# Mutating an antibody Fv against a DUF937 protein

The target was a DUF937 domain-containing protein from Acetobacteraceae.

Target sequence (residues written without a prefix): MGLFDQISGMVSSALGGGDAPAGDAPGGDVQAQVMSVLQQHGIDGMSGVMQQFEQSGMGAHVASWIGNGQNLPISADQVQQALGSPVIASIAERFGIDPSTAANLLAQHLPAAVDQATPDAS

Starting Fv (heavy chain H: and light chain L:, each numbered sequentially): VH: EVQLVESGGGLVQPGGSLRLSCAASGFTFSDHSMSWVRQAPGKGPEWVANIRHDGSKKHYVDSVKGRFTISRDNAKNSLYLQMNSLRAEDTAVYYCARGINYDGEGPYWGQGTLVTVSS VL: DIQMTQSPSSLSASVGDRVTVTCRASEFVMDRLNWYQQKPGKAPKVLIYAASSLQSGVPSRFSGSGSGTDFTLTISSLQPEDFATYYCQQYLLAPSTFGQGTKLEIK

This is the structural model for those sequences.
């Protein structure tokens, strides 16, 4: 269960008829839209996300997410600190949810998404 | 002493299959992620696949997705690569590689096993 | 995919020289970078892992530095046995990727 599956489900719930009726890649469309929003703000993929967190003083959190141990949790406020309110607002707008919901969802799922995108270094 | 010994390489026709094995000793195998890395003649290394220490996470380079399967048996200290639908461009020396341990044990590579895919 | 670009592609140097090889990642890779030495007919040998950590058994004339996107391997006093090709590898994101190599020739 990944970040993008959660966002897709929340968009559907929030809109009441929520549809990601992409022609051929529903999960892929959600992921592509999130990556597109990140790119529009100069954040190049998951490595860009990790860079934002490291530059915001959360290097220990990033290290825990790419290592073999337990992922350190982050808060919605830490997500906003790292990615910035304009990025959070753009994600929220793209999926029809409010910014606080977007920040909380990212905080809840982003550590596991980073972990899944990285090969274990041990 | 750390040892990684690859086996199972050989000559195979396009479309064929091979299973590579890597026997590990001299360290706690189940504490480490493992990788397969290949090197075609005259080329640099290419990472092929990786598997988490408990087998729960796997990654592949795009050119082998759907054709290769990485697996491990921690009880036997063994790493495997099942290669199906082999192509000429899969011809390479295949190395078994141990991932970096957070406690400062660096990566380690075996000596490799040659896979030749030719008519 | 993260592209790793090494510079120079080849160089010649004399015994005793200080040699540097650079590696640039197309995206942030933190400190998740290894350096390898490979001699003809042999498996690659790890020199440096995690950008700057010296592998056990590797001579102290080898060192690594850098973080983020720009990395350097340094040989402080070149020895005849250092003739080889050198590779960098990022392992932050899958697929892990290698640089194209730097061939070091001893004059």
């Amino acid at each position: 269960m990944g970040l993008f599956d959660q966002i897709s489900g929340m968009v559907s719930s929030a809109l009441g008829g929520g549809d990601a009726p992409a022609g051929d890649a529903p999960g892929g469309d959600v992921q592509a839209q999130v990556m597109s929003v990140l790119q529009q703000h100069g954040i190049d993929g998951m490595s860009g996300v990790m860079q934002q967190f490291e530059q915001s003083g959360m290097g220990a959190h990033v290290a825990s997410w790419i290592g073999n141990g337990q992922n350190l949790p982050i808060s919605a406020d830490q997500v906003q600190q790292a990615l910035g309110s304009p990025v959070i607002a753009s994600i929220a707008e793209r999926f029809g949810i409010d910014p606080s919901t977007a920040a909380n969802l990212l905080a809840q799922h982003l550590p596991a998404a980073v972990d899944q995108a990285t090969p274990d270094a041990s | 002493e750390v040892q990684l010994v690859e086996s199972g390489g050989g000559l195979v026709q396009p479309g064929g299959s091979l299973r590579l094995s890597c026997a590990a000793s001299g360290f706690t195998f189940s504490d480490h992620s493992m990788s397969w890395v290949r090197q075609a003649p005259g080329k640099g290394p290419e990472w092929v696949a990786n598997i988490r220490h408990d087998g729960s996470k796997k990654h592949y380079v795009d050119s082998v997705k759907g054709r290769f399967t990485i697996s491990r048996d921690n009880a036997k200290n063994s790493l495997y690569l099942q290669m199906n639908s082999l192509r000429a461009e899969d011809t390479a020396v295949y190395y078994c590689a141990r991932g970096i341990n957070y406690d400062g044990e660096g990566p380690y590579w075996g000596q490799g096993t040659l896979v030749t895919v030719s008519s | 995919d993260i592209q790793m670009t090494q510079s120079p592609s080849s160089l010649s140097a004399s015994v005793g020289d200080r040699v540097t090889v650079t590696c640039r990642a197309s995206e942030f890779v933190m400190d998740r970078l290894n350096w390898y030495q490979q001699k003809p007919g042999k498996a690659p040998k790890v020199l440096i892992y995690a950008a700057s950590s010296l592998q056990s058994g590797v001579p102290s004339r080898f060192s690594g530095s850098g973080s983020g996107t720009d990395f350097t391997l340094t040989i402080s006093s070149l020895q005849p046995e250092d003739f080889a090709t050198y590779y960098c590898q990022q392992y932050l994101l899958a697929p892990s990727t290698f640089g194209q190599g730097t061939k070091l020739e001893i004059k």

Every structure and binding outcome described here was predicted computationally, and none was measured.

## Round 1: L:F28W

L:F28W, in CDR-L1, ranked higher than the starting design and became the baseline. Tryptophan lay against the same helical residues as phenylalanine had: S47, M50, Q51 and E54. Its larger ring probably covered that surface better, outweighing the loss of a backbone hydrogen bond from H:I100 to S122 and of L:M30's contact with V62.

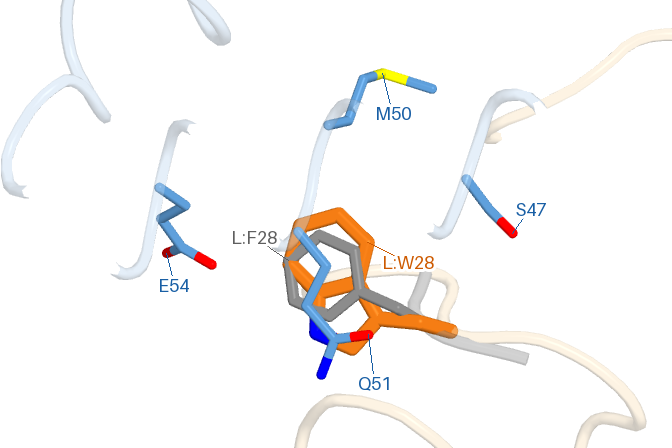
L:F28W beside S47, M50, Q51 and E54, with the old side chain gray, the new one orange and target residues blue. Only one of the repeated predictions is pictured each time, with dashes for its possible hydrogen bonds; the text goes by what most predictions agree on, which may be fewer bonds.

## Round 2: H:N50R

With H:N50R in CDR-H2, the design was predicted to bind more weakly. Arginine kept asparagine's contact with P119, and H:I100 gained one with S122, but L:L93 left M46 and L:A94 lost its backbone hydrogen bond to A117. The long, charged side chain may have displaced the target's C-terminal tail.

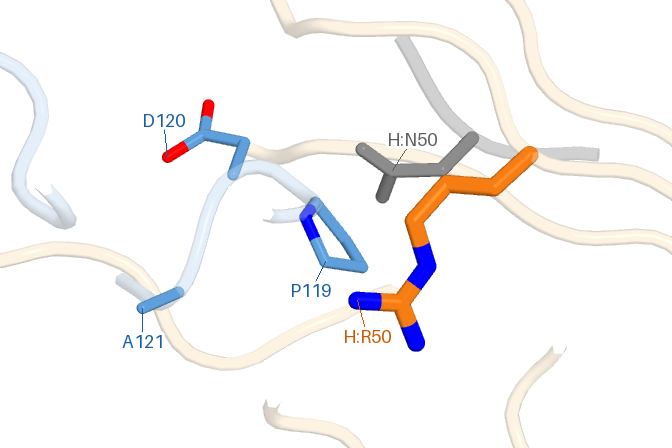
H:N50R with target residues P119, D120 and A121.

## Round 3: H:S35H

H:S35H, in CDR-H1, left the ranking essentially unchanged and was not kept. Serine had only grazed S122, whereas histidine rested against A121. Touching this small residue apparently added little.

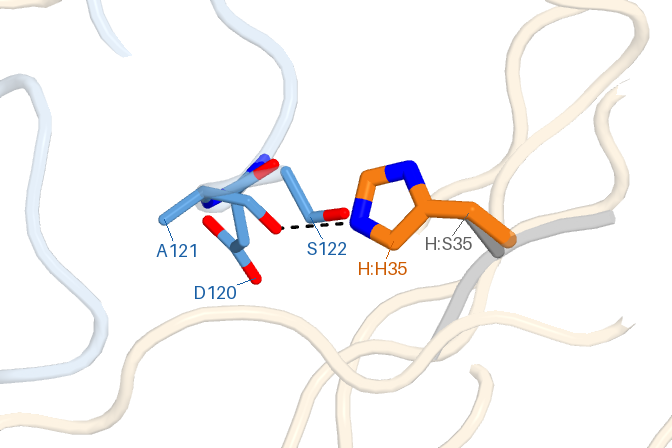
H:S35H near target residues D120, A121 and S122.

## Round 4: H:N50K

H:N50K was expected to be a far weaker binder. Lysine retained P119, reached D120 and hydrogen-bonded to the backbone of D120 and A121, so the contacts alone did not explain the drop. Together with arginine, it suggested that a long cation was costly to bury here.

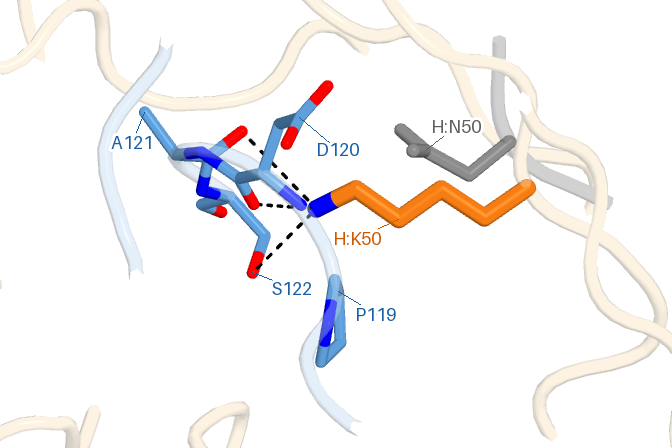
H:N50K alongside the target's P119 through S122.

## Round 5: H:S35N and L:W28M

The pair H:S35N and L:W28M ranked far lower. H:N35 had no stable contact with the target. L:M28 touched S47 and Q51 and made a backbone hydrogen bond to S47, but gave up M50 and E54, while H:K57 lost its salt bridge to D120. Losing the broad ring was a plausible cause, though the two mutations were not separated.

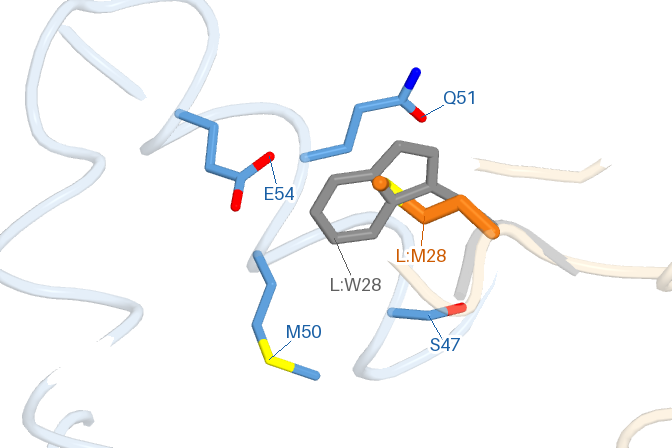
L:W28M against target residues S47, M50, Q51 and E54.

## Round 6: H:S35N and H:G99A

Combining H:S35N with H:G99A in CDR-H3 made no clear difference to the ranking, and neither was retained. Asparagine brushed S122 as serine had, and alanine added only a faint contact with D120 to glycine's marginal ones with A121 and S122. Asparagine's apparent tolerance here pointed suspicion toward L:W28M in round 5.

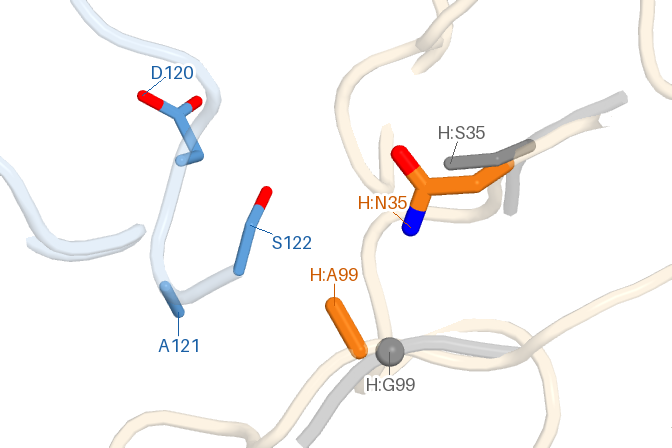
H:G99A and H:S35N near target residues D120, A121 and S122.

## Round 7: H:S35D

H:S35D ranked about level with the baseline, which stayed in place. Aspartate made no lasting target contact, and H:H53 slipped away from N68. In this baseline, H:35 seemed too loosely engaged for its chemistry to matter much.

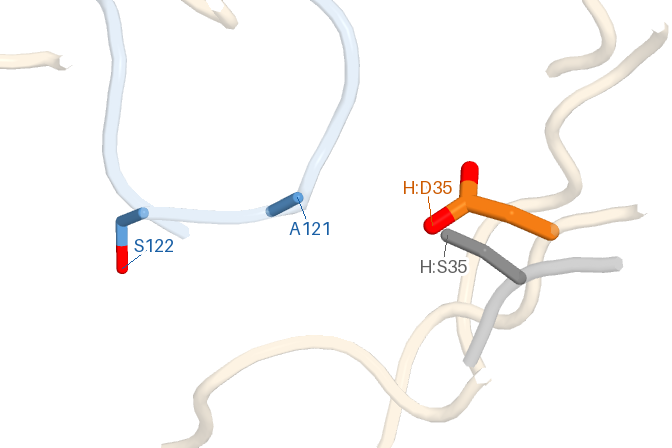
H:S35D with target residues A121 and S122.

## Round 8: L:M30K

The CDR-L1 mutation L:M30K was predicted to bind more tightly and was carried forward. Methionine had only skimmed E54 and I66. Lysine formed a salt bridge with the first and packed against the second. It likely suited this spot because its hydrocarbon stem could cover a nonpolar neighbor while its charged tip met an acid.

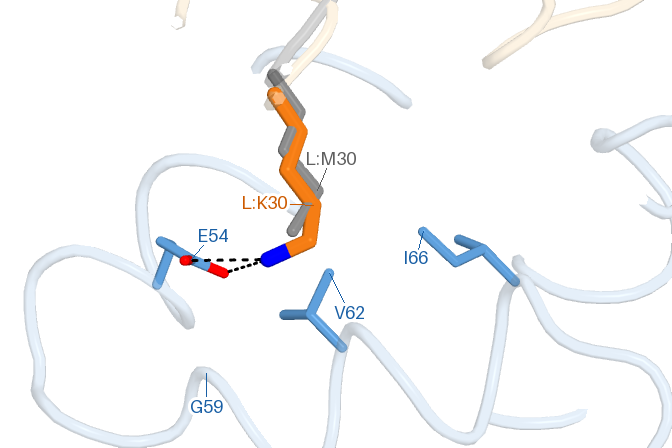
L:M30K among target residues E54, G59, V62 and I66.

## Round 9: L:L93P

L:L93P, in CDR-L3, ranked far below the baseline. Leucine had contacted M46, S47, M50 and A117, spanning two helical segments. With proline, the complex could not be modelled reliably, so its contacts were unknown. Proline may have both removed nonpolar packing and distorted the loop next to L:A94.

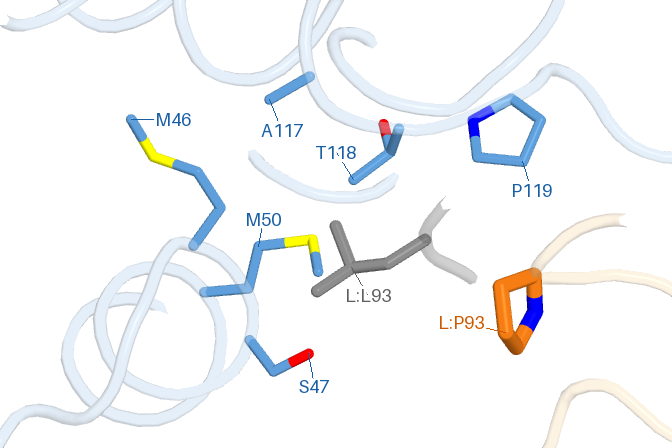
L:L93P with target residues M46, S47, M50, A117, T118 and P119.

## Round 10: H:I100F

Predicted binding held roughly steady with H:I100F in CDR-H3, and isoleucine was kept. It had lightly touched N68 and A121, while phenylalanine settled against A121 alone. An alanine probably offered too little surface to reward a ring.

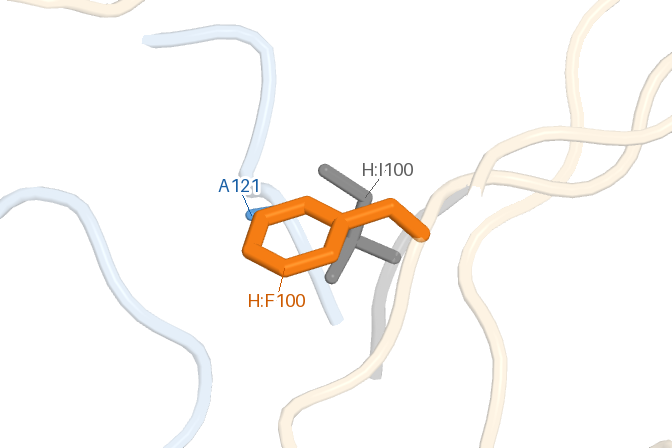
H:I100F beside the target's A121.

## Round 11: L:W28T

L:W28T on its own was expected to be a much weaker binder. Tryptophan had covered M50, Q51 and E54, and the threonine variant gave no trustworthy placement on the target. A short polar side chain presumably could not span that helix face, consistent with the preference for a large ring suggested by rounds 1 and 5.

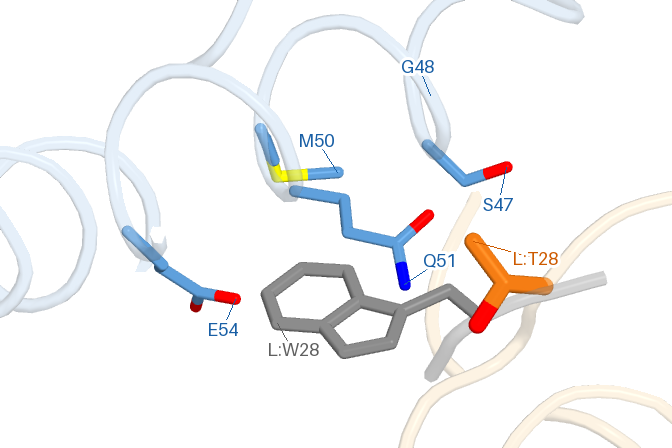
L:W28T near target residues S47, G48, M50, Q51 and E54.

## Round 12: L:L92S

Introducing L:L92S into CDR-L3 lowered the ranking. Leucine had nestled against S47, M50 and I66, but serine made only glancing contacts with M50, T118 and P119. L:K30 also lost I66. A new backbone hydrogen bond from L:W28 to S47 apparently could not make up for the lost hydrophobic packing.

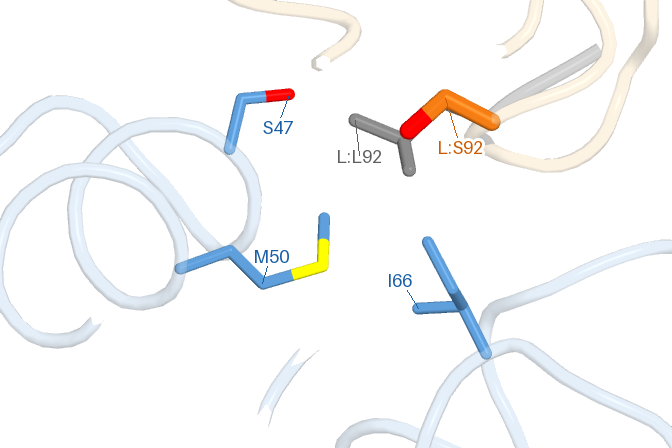
L:L92S with target residues S47, M50 and I66.

## Round 13: H:S33P and L:V29I

Together, H:S33P in CDR-H1 and L:V29I in CDR-L1 ranked higher and formed the new baseline. Serine's hydrogen bonds to the backbone of D120 and A121 gave way to proline packing against D120 and S122. H:S35 now pressed against S122, and both it and framework residue H:W47 hydrogen-bonded to that residue's backbone.

The tail may therefore have been better seated. Neither valine nor isoleucine at L:29 held a target contact, but an indirect effect remained possible, so credit belonged to the pair.

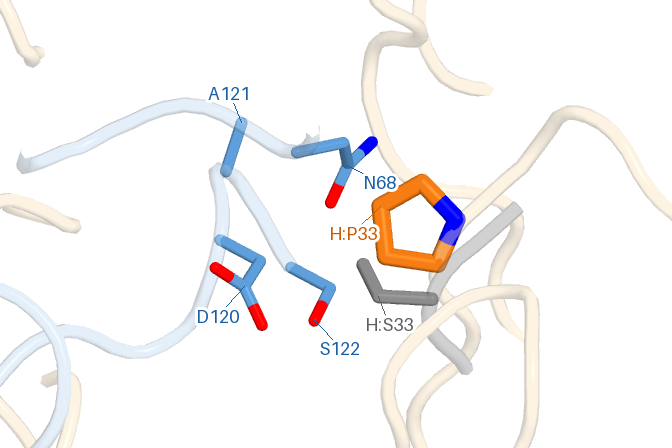
H:S33P near target residues N68, D120, A121 and S122.

## Round 14: L:Y91V

Predicted binding weakened with L:Y91V in CDR-L3. Valine kept tyrosine's contact with A121 and added S122. However, H:P33 and H:S35 stopped packing on S122, and H:S35's hydrogen bond moved from its backbone to its side chain. Tyrosine's bulk may have helped hold the tail against the heavy chain.

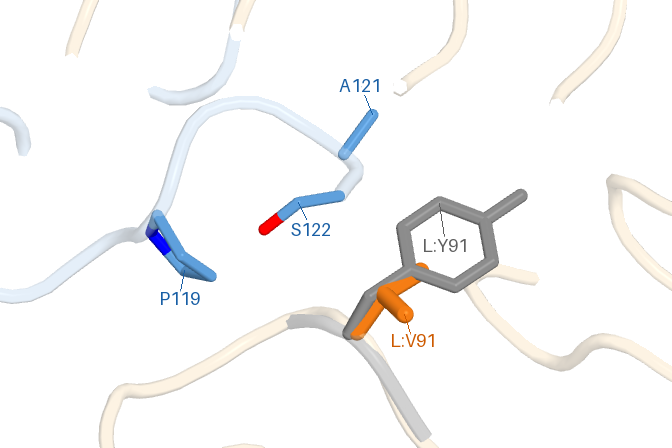
L:Y91V beside target residues P119, A121 and S122.

## The final design and what the target favors

The best design came from round 13 and carried L:F28W, L:M30K, H:S33P and L:V29I. It ranked far higher than the start, with a confidently predicted interface.

Final sequences: VH: EVQLVESGGGLVQPGGSLRLSCAASGFTFSDHPMSWVRQAPGKGPEWVANIRHDGSKKHYVDSVKGRFTISRDNAKNSLYLQMNSLRAEDTAVYYCARGINYDGEGPYWGQGTLVTVSS VL: DIQMTQSPSSLSASVGDRVTVTCRASEWIKDRLNWYQQKPGKAPKVLIYAASSLQSGVPSRFSGSGSGTDFTLTISSLQPEDFATYYCQQYLLAPSTFGQGTKLEIK

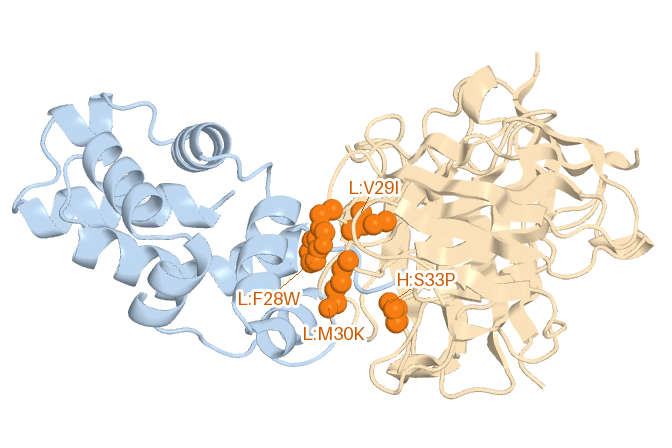
The final complex, with the target pale blue, the binder pale orange and side chains differing from the start as orange spheres.

On the target's helices, the predictions favored a large aromatic at L:28 over M50, Q51 and E54, and lysine at L:30 to pair with E54 while covering I66. Hydrophobic leucines at L:92 and L:93 served the patch formed by M46, M50, I66 and A117.

Along the tail, they favored compact, neutral asparagine at H:50 beside P119, tyrosine at L:91 against A121, and proline at H:33, tested only together with L:I29. H:R52 and H:K57 supplied salt bridges to D115 and D120, though neither was mutated.

The predictions argued against long cations at H:50, smaller side chains at L:28, L:91 and L:92, and proline at L:93. Substitutions at H:35, H:99 and H:100 brought no evident gain, although H:35 was varied only before its serine engaged S122.